The target is a metal associated protein from Streptomyces.

Target sequence: MSDCCTPGGSCHTTSTTSYRVEGVGSAHCQGVVAKAVGALDDVKDVEVEIGTGLVTVTTATKPDAAFDQLLAKTVNEAGYGFAGRVAAANA

Starting antibody Fv, with heavy (HC) and light (LC) chains each numbered sequentially: VH: EVQLVQSGAEVKKPGSSVKVSCKASGGSVEDSAISWVRQAPGQGLEWMGVIYFDDGETDYAQKFQGRVTITADESTSTAYMELSSLRSEDTAVYYCAREDLSSLSAKPKYWGQGTLVTVSS VL: NFMLTQPHSVSESPGKTVTISCTRSSGDIRLILIQWYQQRPGSAPTTVIYRRDRRPSGVPDRFSGSIDSSSNSASLTISGLKTEDEADYYCQSFDSSTDQEVFGGGTKLTVL

The two are predicted to dock like this:
């Protein structure tokens, strides 16, 4: 078996992907973005960093281009700029 | 952070103002929001507004725009809600609630004990 | 902007299961996060469900939350009802278009 615990399923693993969102200048902005992104399917957790706009999304499966497009639409409709994937910042 | 403690009950005349305090004990409040929610006797919960501790930004429910002012003093970890031009229908229990905003894994809201404000002539 | 609509009251016998609905008036229930609060008489509200289906520490697993896209609603389900569950229950969400919290009207649960 190539899978960890169950056939076709993830076993205690998730995918973490970082994105940059423009305009996250306050805790209010942080909260709005986190809640909007957190409502999307497959999203387990969202962390949003004030200032940098680093948005780290934890999902059950690895995001594809369709997810990234949905994420961009979600962020833009909330009133923020979507700047695509980035490496996880540890600035 | 242990709890939210609100100021005591108040009796007010119509046309006056009331200012209720909400002190967060323990811990840093920088990534927190304090919401204010009221409940008239026998009625449901009604959101009034919110303040963000990091920069003092506020949002108010449309119904209270122009009558409510929410402020915060980060040095004392205390938020305040002032409601002006009081009417008898403003008689309610006023609650504050704290929300951490750093992630969706943040704890659920903590609620203060409530402050009864009675408006009577 | 949207409203959340709850039944005014529900009742059920001890040991049974009850479901309290929370219907979103406009827009899609799948685009918002739902919290549920319990309020016993004379007490402040406490959170029993957040983020649709998560239980805070100390809340019994007989409390569960779900959403249903076909009815555009969220549900709080309480199984194994106890007399101590008699309380008012409120659903709540956030409307990002107005930056405002939205509360349902509340549901009084009576345990007969």
């Amino acid at each position: 078996m190539s899978d960890c615990c169950t056939p076709g399923g993830s076993c205690h693993t998730t995918s973490t992907t970082s994105y940059r969102v423009e305009g996250v200048g306050s805790a209010h902005c942080q909260g709005v973005v986190a809640k909007a992104v957190g409502a999307l399917d497959d999203v387990k957790d969202v962390e949003v960093e004030i200032g940098t706009g680093l948005v780290t999304v934890t999902t059950a499966t690895k995001p594809d281009a369709a997810f990234d497009q949905l994420l961009a639409k979600t962020v833009n409709e909330a009133g923020y700029g979507f700047a695509g994937r980035v490496a996880a910042a540890n600035a | 952070e242990v709890q939210l403690v609100q100021s005591g009950a108040e009796v007010k005349k119509p046309g006056s103002s009331v200012k209720v305090s909400c002190k967060a004990s323990g811990g840093s409040v920088e990534d927190s929001a304090i919401s204010w929610v009221r409940q008239a006797p026998g009625q449901g919960l009604e959101w009034m507004g919110v303040i963000y501790f990091d920069d003092g930004e506020t949002d108010y429910a449309q119904k209270f725009q122009g009558r409510v002012t929410i402020t915060a003093d980060e040095s004392t970890s205390t938020a305040y809600m002032e409601l002006s031009s009081l009417r008898s229908e403003d008689t309610a229990v006023y609650y504050c609630a704290r929300e951490d905003l750093s992630s969706l894994s943040a704890k659920p809201k903590y609620w203060g004990q409530g402050t009864l404000v009675t408006v009577s002539s | 902007n949207f409203m959340l609509t709850q039944p005014h009251s529900v009742s059920e016998s001890p040991g049974k299961t009850v479901t309290i609905s929370c219907t979103r008036s406009s827009g899609d229930i799948r685009l918002i996060l739902i919290q549920w609060y319990q309020q016993r008489p004379g007490s402040a509200p406490t959170t029993v469900i957040y983020r649709r289906d998560r239980r805070p520490s100390g809340v019994p697993d007989r409390f569960s939350g779900s959403i249903d896209s076909s009815s555009n609603s969220a549900s709080l389900t309480i199984s194994g009802l106890k007399t101590e569950d008699e309380a008012d229950y409120y659903c709540q969400s956030f409307d990002s278009s107005t930056d405002q919290e939205v509360f349902g009207g509340g549901t009084k649960l009576t345990v007969l």

All structures and outcomes described here are computed predictions, plausible but untested by experiment.

The first design combined HC S105F in CDR-H3 with LC R51T in CDR-L2 and ranked far lower than the start. HC S105 had hydrogen-bonded to target D45, and LC R51 to the backbone of target K44. The variant could not be placed reliably. Phenylalanine's bulk or threonine's shorter reach may have been responsible, and neither swap was kept.

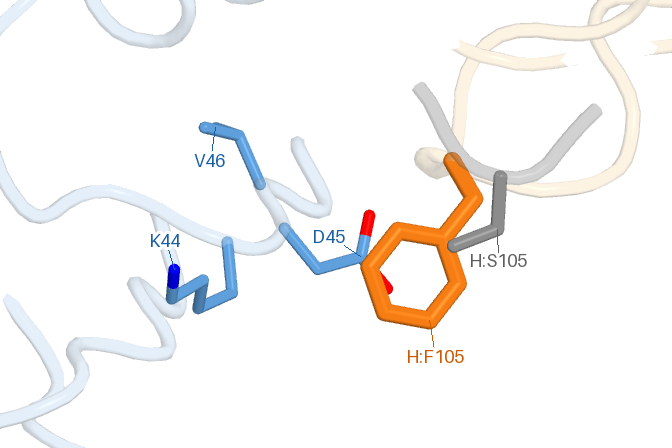
HC S105F overlaid on the earlier pose near target K44, D45 and V46, with the old side chain gray, the new one orange and target residues blue. Throughout, dashed lines are the polar contacts of just the one model drawn; the discussion ignores those that don't recur across predictions.

LC L31R, in CDR-L1, was predicted to bind better. The leucine had only grazed target A39, whereas the arginine formed a salt bridge with target E77. A long, positively charged side chain appeared to suit this acidic spot on a target helix, and the design became the running best.

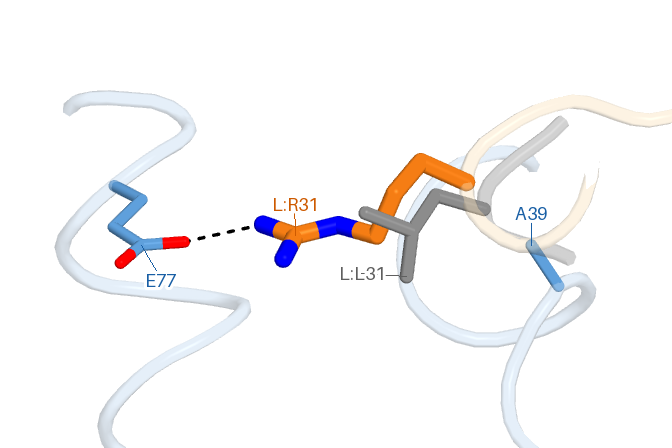
LC L31R with target A39 and E77.

With HC L101F in CDR-H3, the ranking was about the same. The leucine had rested against target A27. Phenylalanine kept that contact, extended to target Q30, G31 and K35, and added a backbone hydrogen bond with Q30. The broader contact brought no evident advantage, so leucine stayed.

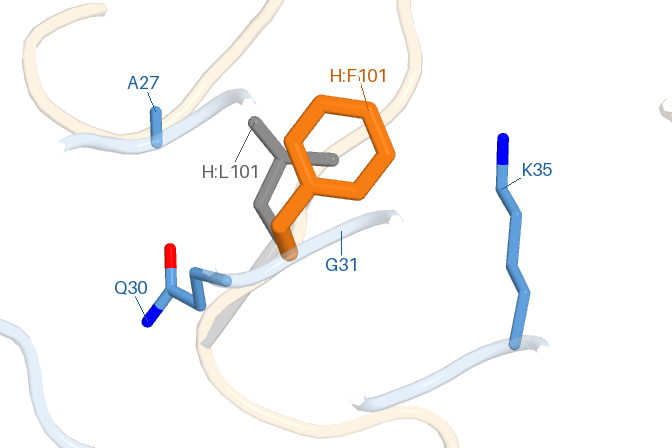
HC L101F with target A27, Q30, G31 and K35.

Predicted binding was weaker when HC E57D in CDR-H2 was paired with HC S102P in CDR-H3. The aspartate hydrogen-bonded to target H28, against which the glutamate had packed. HC S102 had made a backbone-to-backbone hydrogen bond with V48 in a target strand, but proline only brushed target Q30, A34 and V48. Proline lacks an amide hydrogen and constrains the loop, which may explain the decline, although the swaps were not separated. Both were dropped.

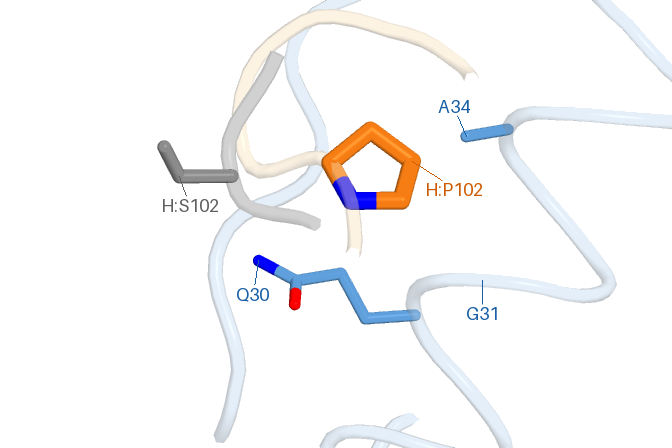
HC S102P with target Q30, G31 and A34.

A design carrying HC L104I in CDR-H3 and LC F94Y in CDR-L3 ranked about level with the running best. Where the leucine had lain against target A34, isoleucine also met target G38 and V46, with a backbone hydrogen bond to the latter. Either aromatic ring at LC 94 packed against target K35. Elsewhere, HC D54 gained contact with target S26 and HC E57 a hydrogen bond to target H28. These conservative swaps seemed tolerated together but were not carried forward.

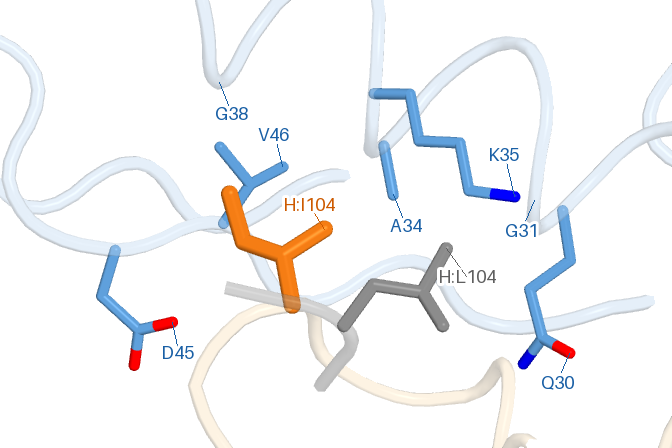
HC L104I with nearby target residues, including A34, G38 and V46.

The CDR-H2 swap HC D55N ranked higher. Both aspartate and asparagine made only glancing contact with target S26, but nearby HC E57 gained a hydrogen bond to target H28. Removing a negative charge from a loop that also held HC D54 and E57 may have eased repulsion within it. The swap joined LC L31R in the running best.

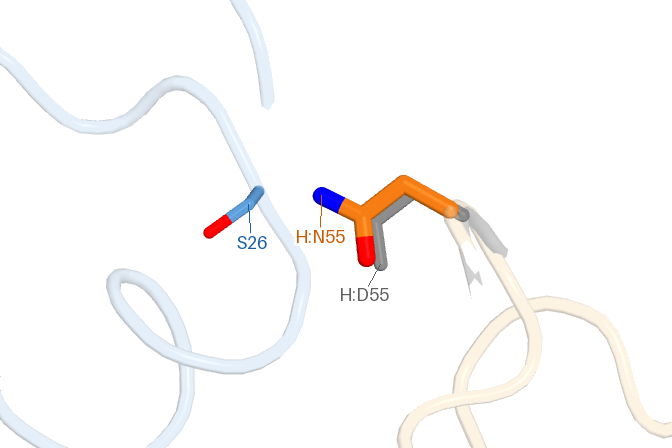
HC D55N with target S26.

HC E57Q left predicted binding essentially unchanged. Glutamine still lay against target H28 but lacked the glutamate's hydrogen bond to it, and LC F94 lost contact with target V32. Neither that bond nor the charge seemed essential, suggesting that the bond alone did not explain the gain from HC D55N. Glutamate was retained.

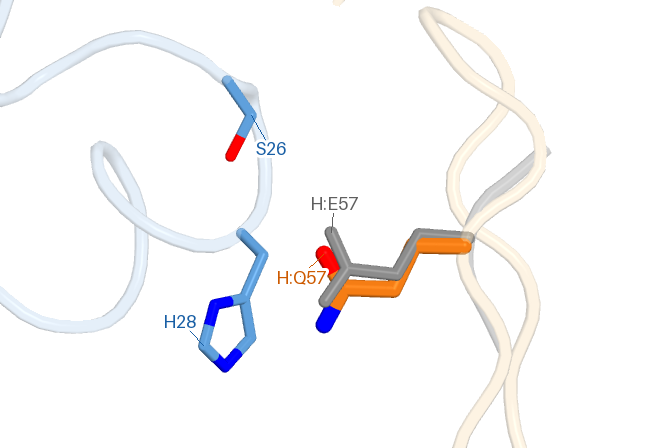
HC E57Q with target S26 and H28.

The adjacent CDR-H3 swaps HC S102Y and S103G were together predicted to bind far worse. In the running best, HC S102 paired with the backbone of target V48 and HC S103 hydrogen-bonded to target D45. No dependable complex emerged for the variant. Tyrosine may have crowded the target strand, or glycine may have loosened the loop, and both serines stayed.

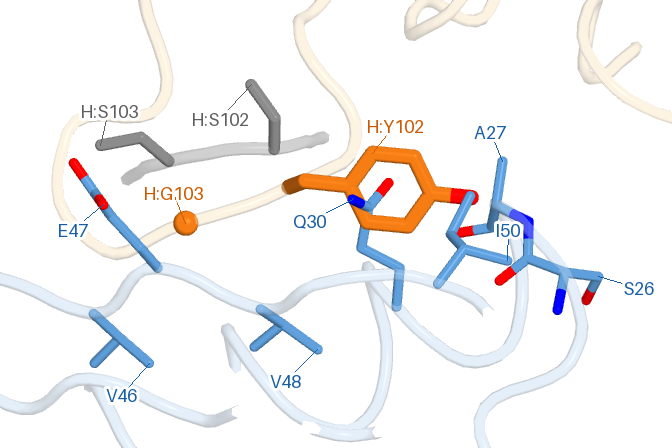
HC S102Y and S103G overlaid on the earlier pose, with target residues including Q30, V46, E47 and V48.

LC R54Y, in CDR-L2, made little difference to the ranking. Arginine and tyrosine each hydrogen-bonded to the backbone of target K44. Such a bond needs no charged partner, which may be why a neutral side chain served as well. The swap was not adopted.

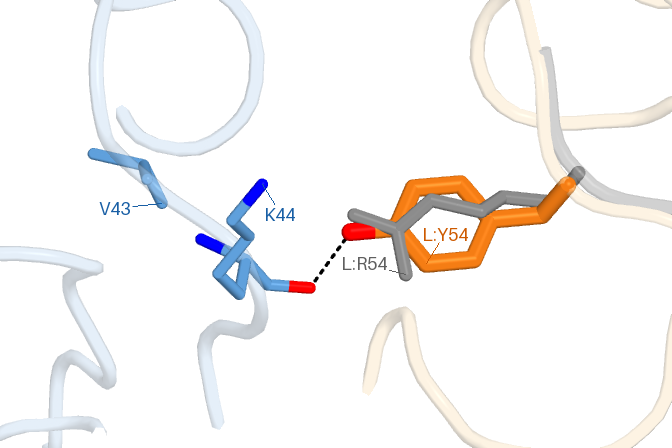
LC R54Y with target V43 and K44.

The design with HC Y52T in CDR-H2 ranked far worse. The tyrosine had packed against target A27 and H28 at the start of a helix, and with threonine the binding position became uncertain. A short, branched side chain probably could not cover the surface that the ring had. Tyrosine was kept.

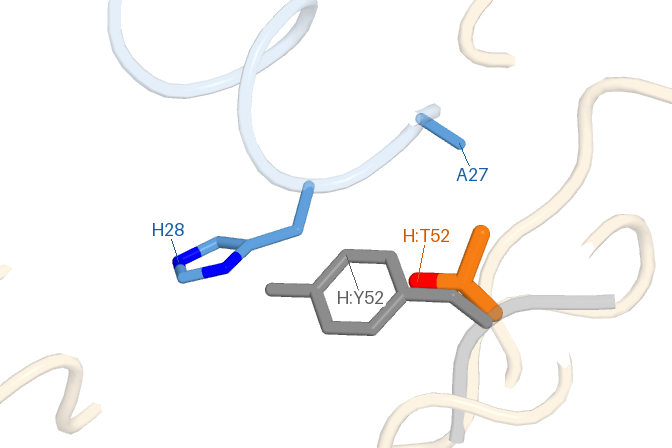
HC Y52T overlaid on the earlier pose near target A27 and H28.

Predicted binding was far weaker with LC R31K. The arginine had formed the salt bridge to target E77, and although lysine kept the positive charge, the variant had no reliable placement. Arginine's longer reach and flat, hydrogen-bonding guanidinium group may have mattered more than charge alone. The running best was unchanged.

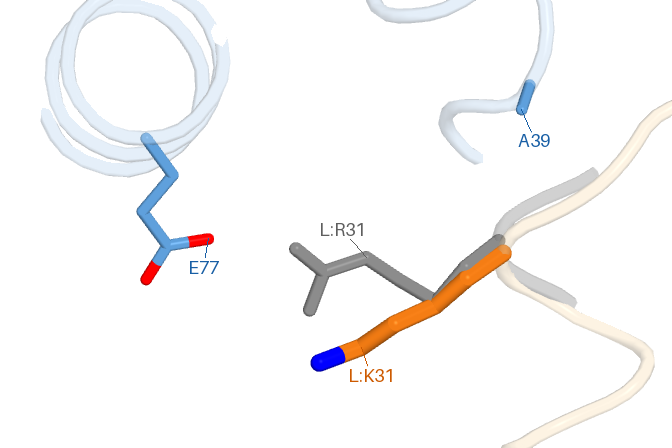
LC R31K overlaid on the earlier pose near target A39 and E77.

HC L104P ranked roughly on a par with the running best. The leucine had contacted target A34 and paired with the backbone of target V46, whereas proline merely skimmed target D45. HC S103 and S105 also lost their hydrogen bonds to that aspartate. The contacts did not explain why these losses cost so little. Leucine remained in place.

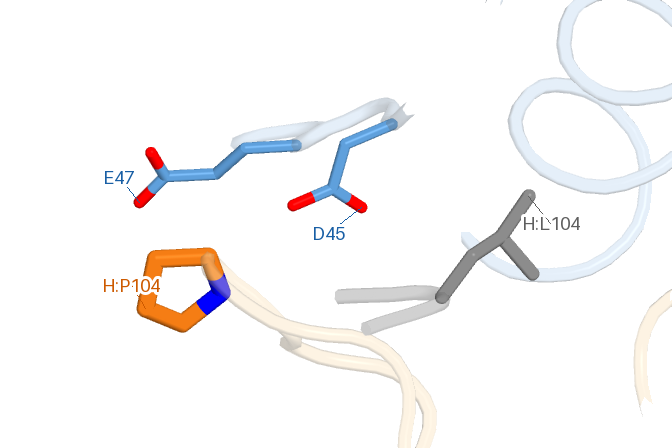
HC L104P, with the earlier binder overlaid on the new pose, near target D45 and E47.

LC R31Q ranked far lower and was discarded. Neutral glutamine could not reproduce the salt bridge to target E77, and no trustworthy arrangement of the complex was found. The starting leucine had also lacked that bridge yet gave a defined complex, so its loss was probably only part of the explanation.

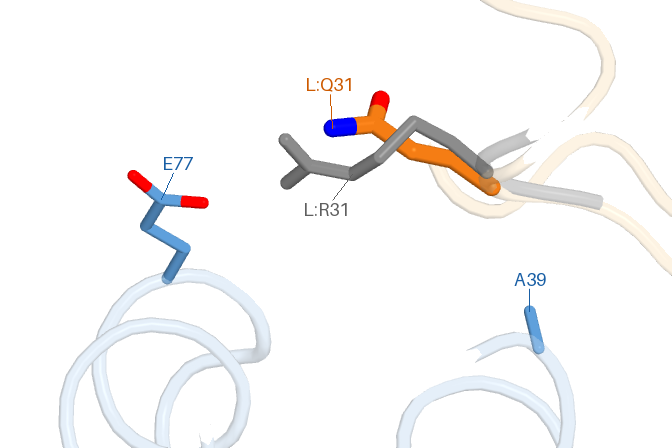
LC R31Q overlaid on the earlier pose near target A39 and E77.

A design pairing HC K107G with HC P108V in CDR-H3 was predicted to bind better. Neither position touched the target consistently, before or after. Earlier in the loop, HC S103 gained packing against target E47, and HC L104 against target K35 and G38. Meanwhile, target D45 lost its hydrogen bond from HC S103 and its packing with HC S105. Adding glycine and removing proline may have let the loop settle differently, though neither swap could be credited alone. Both entered the running best.

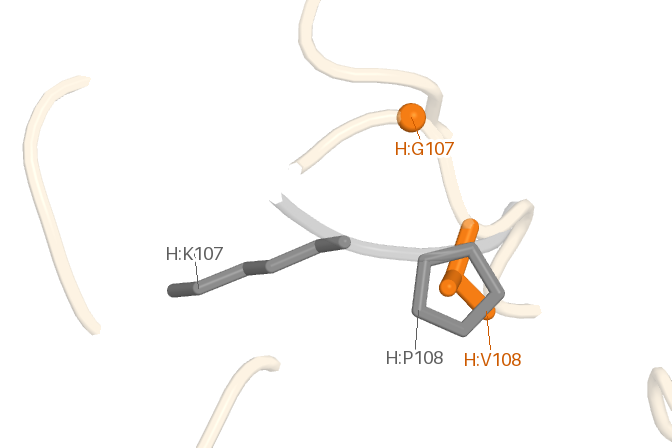
HC K107G and P108V, with the earlier binder overlaid on the new pose and no target residue near enough to draw.

Combining HC Y52F with HC S103N made predicted binding far weaker. HC Y52 had lain against target A27 and H28, and HC S103 against target E47, but the variant could not be positioned with confidence. The missing tyrosine hydroxyl, the larger asparagine beside the strand, or both could have been the cause. Neither swap was kept.

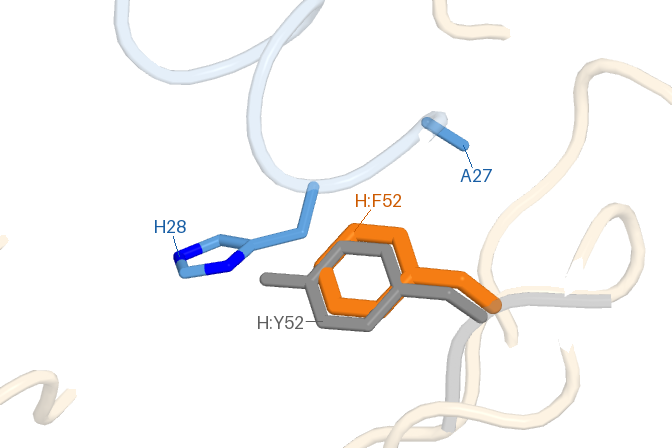
HC Y52F overlaid on the earlier pose near target A27 and H28.

The best design overall carried LC L31R with HC D55N, K107G and P108V. It ranked far higher than the start, and its interface was predicted with moderate confidence.

Final sequence: VH: EVQLVQSGAEVKKPGSSVKVSCKASGGSVEDSAISWVRQAPGQGLEWMGVIYFDNGETDYAQKFQGRVTITADESTSTAYMELSSLRSEDTAVYYCAREDLSSLSAGVKYWGQGTLVTVSS VL: NFMLTQPHSVSESPGKTVTISCTRSSGDIRRILIQWYQQRPGSAPTTVIYRRDRRPSGVPDRFSGSIDSSSNSASLTISGLKTEDEADYYCQSFDSSTDQEVFGGGTKLTVL

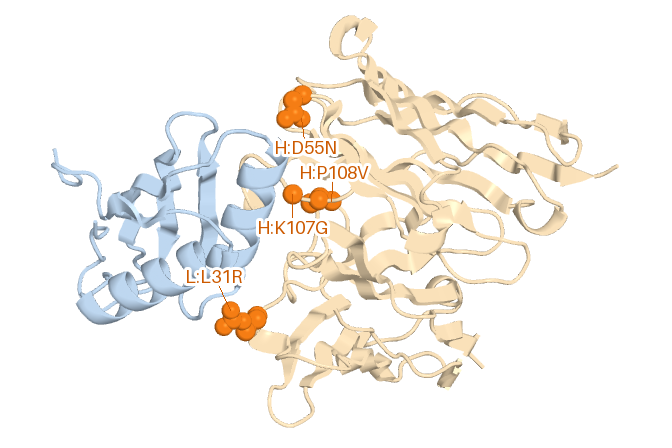
The whole final complex, with the target pale blue, the binder pale orange and side chains that differ from the start as orange spheres.

The predictions favored a binder that engaged both the target's helices and its neighboring strand. Single swaps most clearly supported arginine at LC 31, facing target E77, and a large ring, here tyrosine, at HC 52 against target A27 and H28. In the modelled interface, acidic HC E99 also paired with target K35, while hydrophobic LC L33, LC F94 and HC L104 covered the helix from target V32 to A39. HC 102 to 105 followed the strand from target D45 to V48, with small serines at HC 102, 103 and 105. Neutral asparagine at HC 55 and the glycine and valine pair at HC 107 and 108 were also favored, apparently through indirect effects.

The predictions argued against lysine or glutamine at LC 31 and threonine at HC 52. Every design that replaced one of those CDR-H3 serines also ranked lower, although each carried a second swap. HC 57, 101 and 104 and LC 54 and 94 tolerated some variation, and extra contacts alone did not ensure stronger predicted binding.